The starting design is a 90-residue minibinder that pairs two of its strands with strands of the target, dynein light chain from Paramecium.

Target sequence: MADPAQQINIKLCDMSSDLLKDAQYIILENLKKHSHERDIAYYIKRELDKRHTGPWHCVVGKNFGIFVTHEEGYYLQAIKGQITIVVWK

Starting binder: SRRRATYDFSIESLADAEDLPEEERYAPFNIAEPAAEGPSQVVSITVDRRTGEVTVDSDGFVVDVEVSVDPDTGNLLLRVTVEPAEEEEQ

Co-folded model of the target and the binder:
């Protein structure tokens, strides 16, 4: 099985190694499962809340930048193809 | 009793660009918002990078978008405020 980290371009990361691996898994699984970006955003956020103490935030889309205030250790900005995914708490 | 969230987006303007491919003209993005009650919901926003027009799809939320232009960069700056819609029972 391919390493999930090699299928996503990490632009910015403030996460532990264990959290980063799980966040990348969650992102990749939902990119495969759902074709609409609104569904991708919804299910990434929902799965993060289930597996890690929330509340998490998730933005999914194209051609945007965002400024967020986040807890230290809980921020990831990743890109796959033209899709940007930002998750934080 | 209302949860209010504010998001600050920066979108590169393409007002001066020539011959844009259609897929580069828009900035669509989707905010998965924690709901006060019930499941999380999504606010969908699309910015036309050539004109600055903003479209919002926000079932279940009251959404305010303030748009300005950064005079140093020309970027479109969006301040998006999201509140749950008024409850039916009131």
């Amino acid at each position: 099985m391919a390493d999930p980290a090699q299928q996503i371009n990490i632009k910015l990361c403030d996460m532990s190694s264990d959290l980063l691996k799980d966040a990348q898994y969650i992102i990749l699984e939902n990119l495969k499962k759902h074709s609409h970006e609104r569904d991708i955003a919804y299910y990434i956020k929902r799965e993060l809340d289930k597996r890690h103490t929330g509340p998490w935030h998730c933005v999914v889309g194209k051609n945007f930048g965002i400024f967020v205030t986040h807890e230290e250790g809980y921020y990831l900005q990743a890109i796959k193809g033209q899709i940007t995914i930002v998750v934080w708490k | 009793s209302r949860r209010r969230a504010t998001y600050d987006f920066s979108i590169e303007s393409l007002a001066d660009a020539e011959d844009l491919p259609e897929e580069e003209r828009y900035a669509p993005f989707n905010i998965a918002e924690p709901a006060a009650e019930g499941p999380s919901q999504v606010v969908s926003i699309t910015v036309d990078r050539r004109t600055g027009e903003v479209t919002v799809d926000s079932d279940g939320f009251v959404v305010d978008v303030e748009v300005s232009v950064d005079p140093d960069t020309g970027n479109l700056l969006l301040r998006v405020t999201v509140e749950p819609a008024e409850e039916e029972e009131q």

Binder strand 1 makes backbone hydrogen bonds to target Gly65 and Phe67, and strand 2 to target Cys58, Val60 and Lys62. Binder Phe9, Ile11, Phe29 and Ile31 cover a hydrophobic patch formed by target Val59, Phe64 and Ile66, while binder Asp57 forms a salt bridge with Arg38 on a target helix. All structures and outcomes here come from a prediction model, and none has been measured in a lab. Each variant is compared with the baseline, the best design up to that point.

The variant with P28G and N30D scores below the baseline. Gly28 keeps the backbone bond to target Lys62 but loses proline's contact with it. Asp30 gives up Asn30's side-chain hydrogen bond to the target Val60 backbone and puts a negative charge beside target Glu37. Repulsion is a plausible cause, though glycine's flexibility could also contribute.

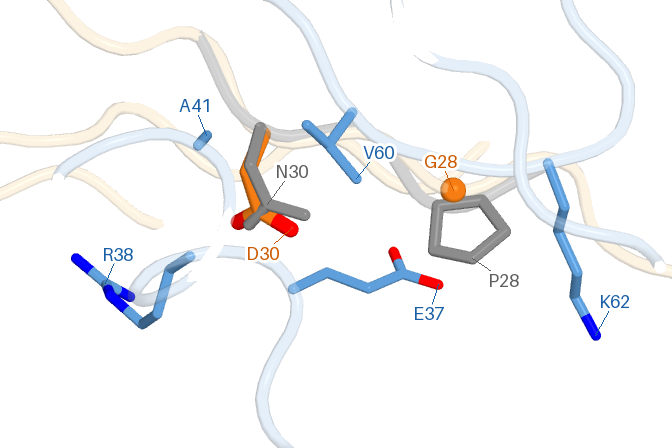
N30D and P28G near target Glu37, Arg38, Val60 and Lys62, with old side chains gray, new ones orange and target residues blue. Each close-up shows one of several predicted models, with close polar atoms joined by dashes; the text goes by what most predictions agree on, which may be fewer bonds.

With E23K and F29L, predicted binding is essentially unchanged. Binder loop position 23 only grazes the target with either charge. Leu29 still meets target Phe64 but no longer reaches Val59, which suggests that an aromatic ring is optional here.

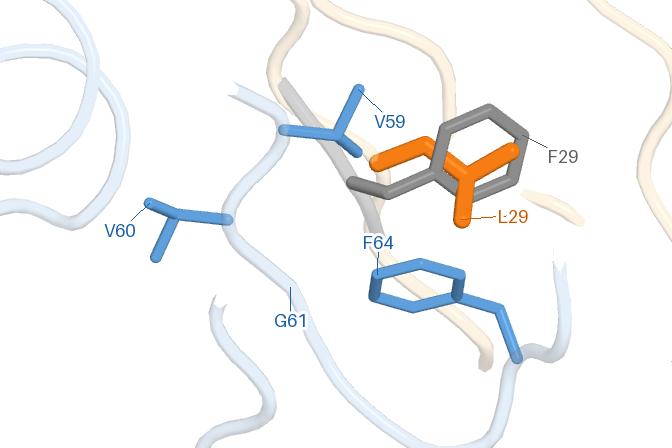
F29L beside target Val59 and Phe64.

Combining I11R and F29W makes the binder far less likely to bind, by the model, which cannot place it reliably. Both original side chains rest against target Phe64. Arginine would bring charge to that hydrophobic surface and tryptophan extra bulk, and either could be responsible.

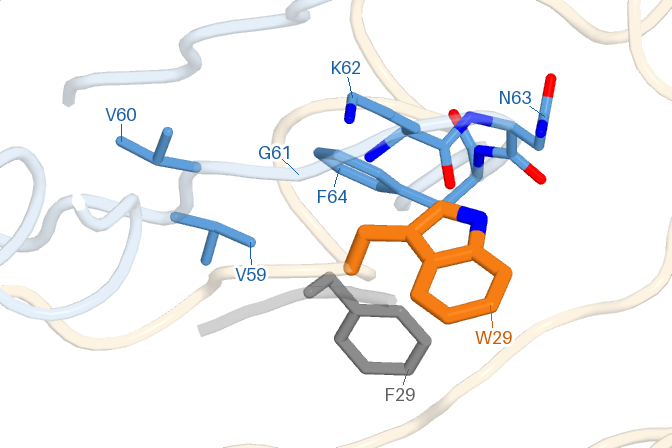
F29W overlaid on the baseline pose, near target Val59 and Phe64.

Y7E with N30V underperforms badly in silico, leaving no trustworthy complex to inspect. Glutamate removes the binder ring that leans on target Trp88, and valine cannot make Asn30's side-chain hydrogen bond to target Val60. Their effects cannot be separated.

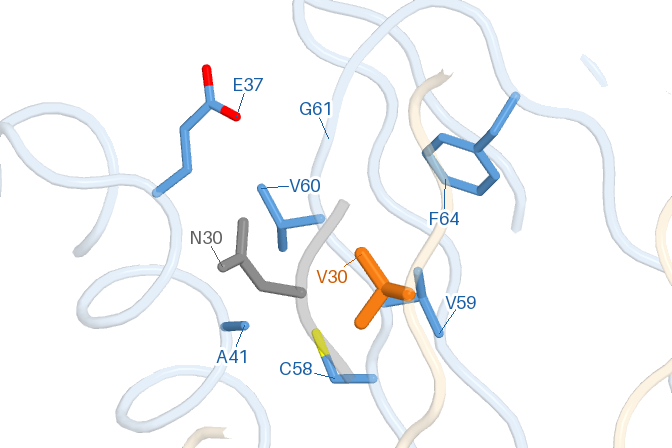
N30V overlaid on the baseline pose, near target Glu37, Ala41 and Val60.

The calculation strongly disfavors E23L plus R49L. Neither leucine holds a lasting contact, whereas binder Arg49 lies against target Asn63 in the baseline. Binder Tyr26 and Ala27 also lose Asn63, and Pro28 loses its backbone bond to target Lys62. A new contact between binder Tyr7 and target Val68 evidently does not compensate. Arg49 may help hold this end of strand 2 against the target's loop.

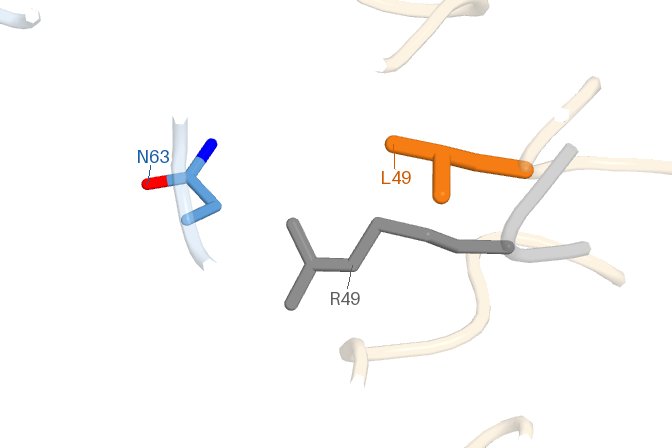
R49L beside target Asn63.

S10D together with A32G scores level with the baseline. Both positions keep their backbone bonds, and Asp10 adds contact with target Phe67. Gly32 loses alanine's packing against target Ala41, Lys45 and Cys58, and binder Ile31 and Pro34 lose contacts too. These losses may be cheap, or offset by the gain at position 10.

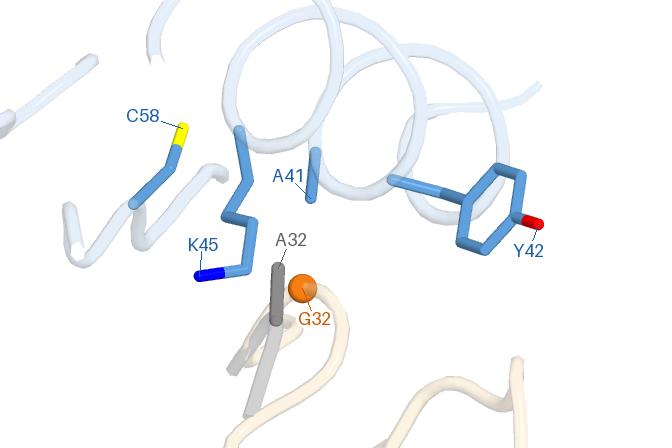
A32G facing target Ala41, Tyr42, Lys45 and Cys58.

Predicted binding is greatly reduced by F9H and V42A, and the binder's placement becomes uncertain. In the baseline, Phe9 sits among target Val59, Phe64 and Ile66, a setting that probably suits polar histidine poorly. Alanine also shortens the binder loop side chain that touches target Arg38 and Tyr42.

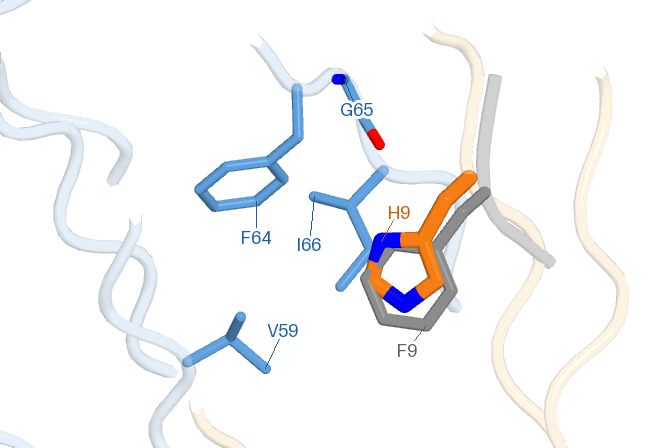
F9H among target Val59, Phe64 and Ile66.

Pairing F9H with I11D scores far below the baseline, again without a dependable binding mode. Both mutations replace hydrophobic neighbors of target Phe64 with polar groups, and burying aspartate's charge would be especially costly. Histidine recurs in these losses, but it is never tested alone.

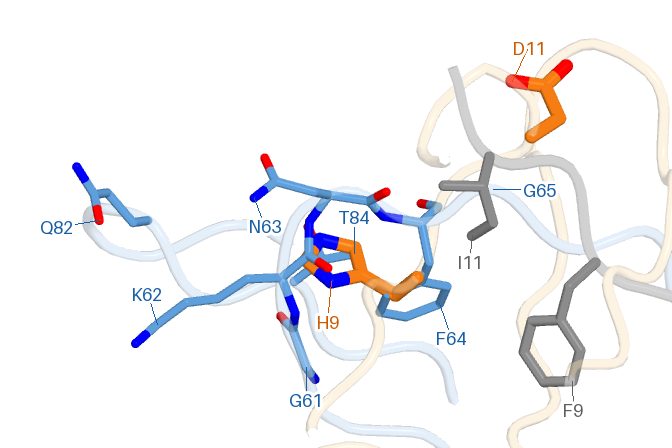
F9H and I11D overlaid on the baseline pose, near target Asn63, Phe64 and Gly65.

F29M and I31V leave the prediction about where it was. Met29 keeps target Phe64 and lets go of Val59, which the shorter Val31 still touches. Binder Ala32 loses its packing with target Cys58, and Pro34 its contact with target Pro55 and His57, at little apparent cost.

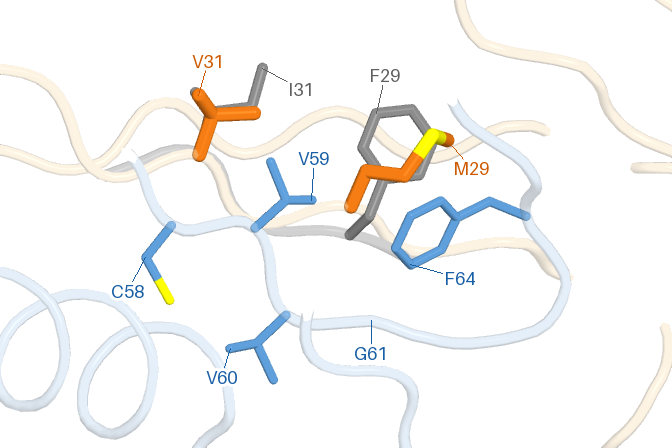
F29M and I31V near target Val59 and Phe64.

The F9L and S44T variant underperforms the baseline in silico. Thr44, in binder strand 3, preserves serine's hydrogen bond to target Arg38. Leu9 retains target Phe64 and Ile66 but falls short of Val59. Binder Ile11 also comes off Phe64, and Tyr26 and Ala27 off target Asn63. The smaller side chain at position 9 is the likelier cause, since it appears to underfill the patch.

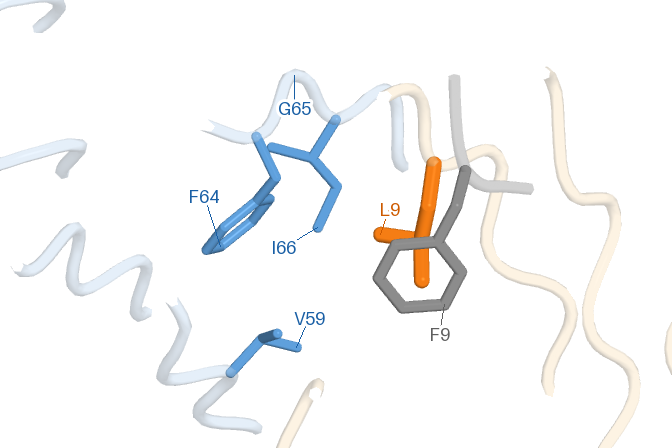
F9L among target Val59, Phe64 and Ile66.

When F29M comes with I31Q, the model rates binding much less likely and settles on no reliable arrangement. F29M was tolerated alongside I31V, so the difference lies with glutamine at position 31. Its polar amide is probably a poor replacement for a branched hydrophobic side chain against target Val59.

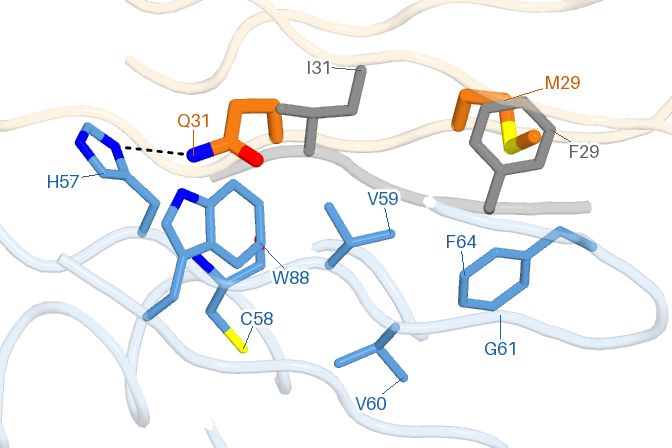
F29M and I31Q overlaid on the baseline pose, near target His57, Val59, Phe64 and Trp88.

F29I with A32V outperforms the baseline in silico. Ile29 touches only target Phe64, as leucine and methionine did. Val32 keeps alanine's backbone bond and its contacts with target Ala41, Lys45 and Cys58, and extends to Tyr42, although binder Pro34 loses its contacts. Fuller packing against the helix may explain the gain, as may the preference of both new residues for strands. Both mutations join the baseline.

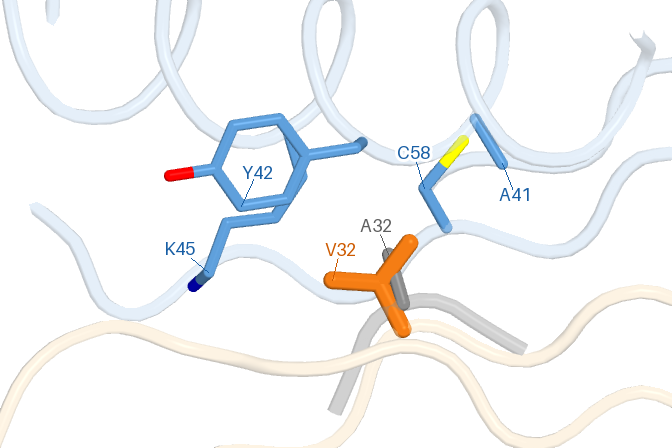
A32V facing target Ala41, Tyr42, Lys45 and Cys58.

Adding I11V and E33A improves predicted binding. Val11 maintains the contact with target Phe64, and Ala33 brushes target Lys45, where the loop glutamate had no persistent partner. Elsewhere, binder Tyr7 gains a hydrogen bond and packing with target His57, and Pro34 returns to target Pro55. The local changes explain little, so a subtle reseating of the binder may be involved. Both mutations are carried forward.

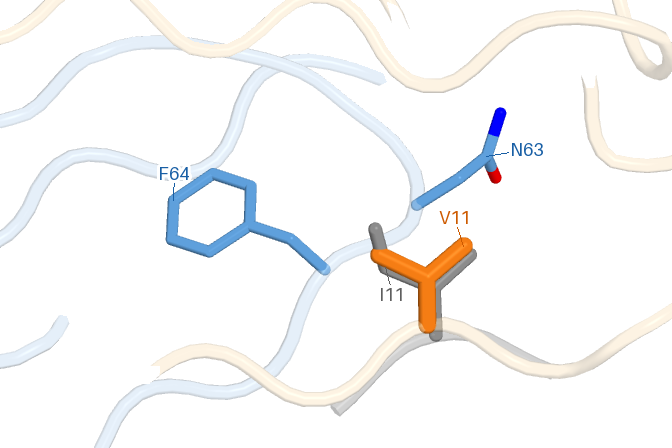
I11V beside target Asn63 and Phe64.

S10L plus N30L is neither favored nor disfavored by the calculation. Leu10 keeps serine's backbone bond and its present contact with target Phe67. Leu30 still lies against target Glu37 and Arg38, but lacks the side-chain hydrogen bonds that Asn30 makes to Glu37 and Val60 in this baseline. Binder Glu23 gains a backbone-mediated bond to target Lys62, while Arg49 loses a hydrogen bond it now makes to target Asn63. Asparagine's bonds therefore seem dispensable, so their loss alone is unlikely to explain the earlier N30D and N30V results.

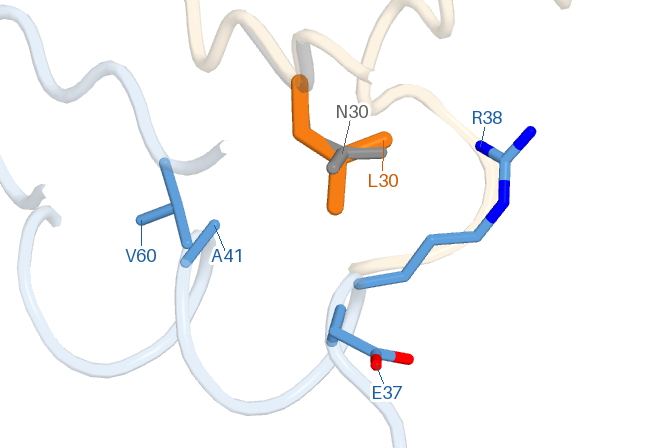
N30L near target Glu37, Arg38, Ala41 and Val60.

Y26F and R49E reduce predicted binding. Both binder positions disengage from target Asn63, as does Ala27. Binder Pro28 loses its bond to target Lys62, and Val11 its contact with target Phe64. Tyr26's bond involves the backbone, so the missing hydroxyl is no obvious explanation. The resemblance to the R49L variant points toward the loss of arginine.

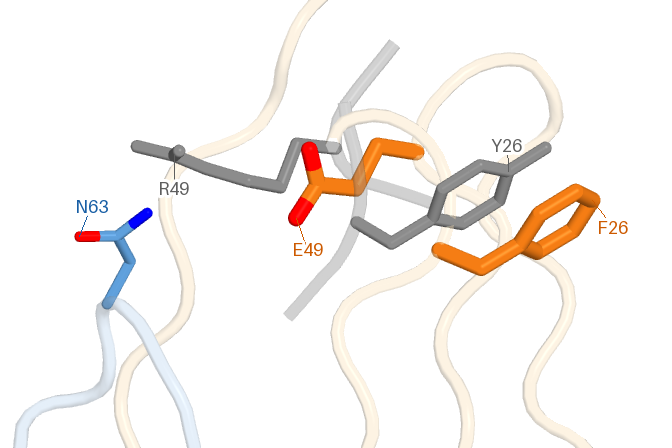
R49E and Y26F near target Asn63.

I31V with R49F scores well below the baseline, by a large margin. Val31 still touches target Val59, but Phe49 does not take over arginine's hold on target Asn63. Binder Tyr7, Val11 and Val32 lose packing with target His57, Phe64 and Tyr42, respectively. I31V was tolerated in an earlier background, which makes R49F the stronger suspect.

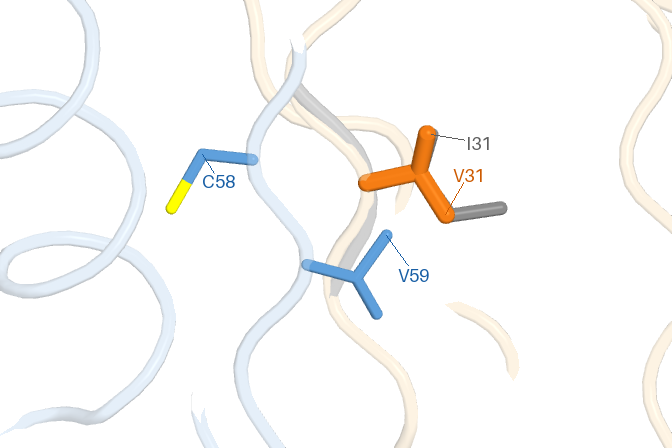
I31V beside target Cys58 and Val59.

The best design overall carries I11V, F29I, A32V and E33A. It scores above the start, and its interface is predicted with confidence.

Final binder: SRRRATYDFSVESLADAEDLPEEERYAPINIVAPAAEGPSQVVSITVDRRTGEVTVDSDGFVVDVEVSVDPDTGNLLLRVTVEPAEEEEQ

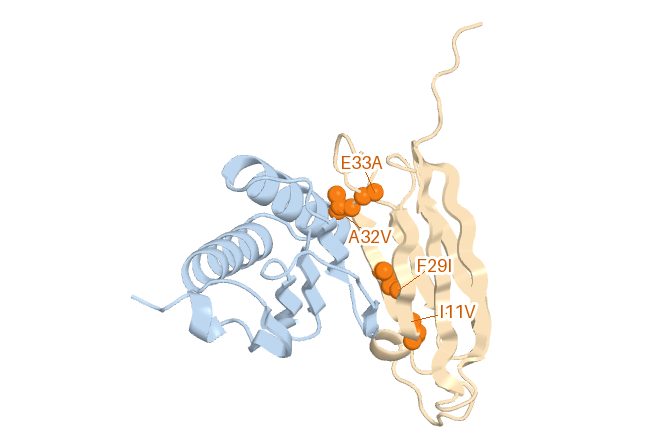
The final complex, with the target pale blue, the binder pale orange and the side chains that differ from the start as orange spheres.

For this target, the predictions favor two backbone-paired strands with hydrophobic side chains covering target Val59, Phe64 and Ile66. On the binder, that means phenylalanine at 9, valine or isoleucine at 11 and 31, and a medium-sized hydrophobic residue such as isoleucine at 29. Valine at 32 fits against the target helix. Arg49 looks worth keeping beside target Asn63, since every variant replacing it fares worse, though always with a second mutation. The favored design also retains Tyr7 against target His57 and Trp88, and the untested salt bridge from Asp57 to target Arg38.

Binder position 10 appears permissive, and position 30 accepts asparagine or leucine. The calculations argue against polar or charged residues at 9, 11 and 31, with glutamine at 31 the clearest case. More tentatively, they discourage tryptophan at 29 and a negative charge at 30, next to target Glu37.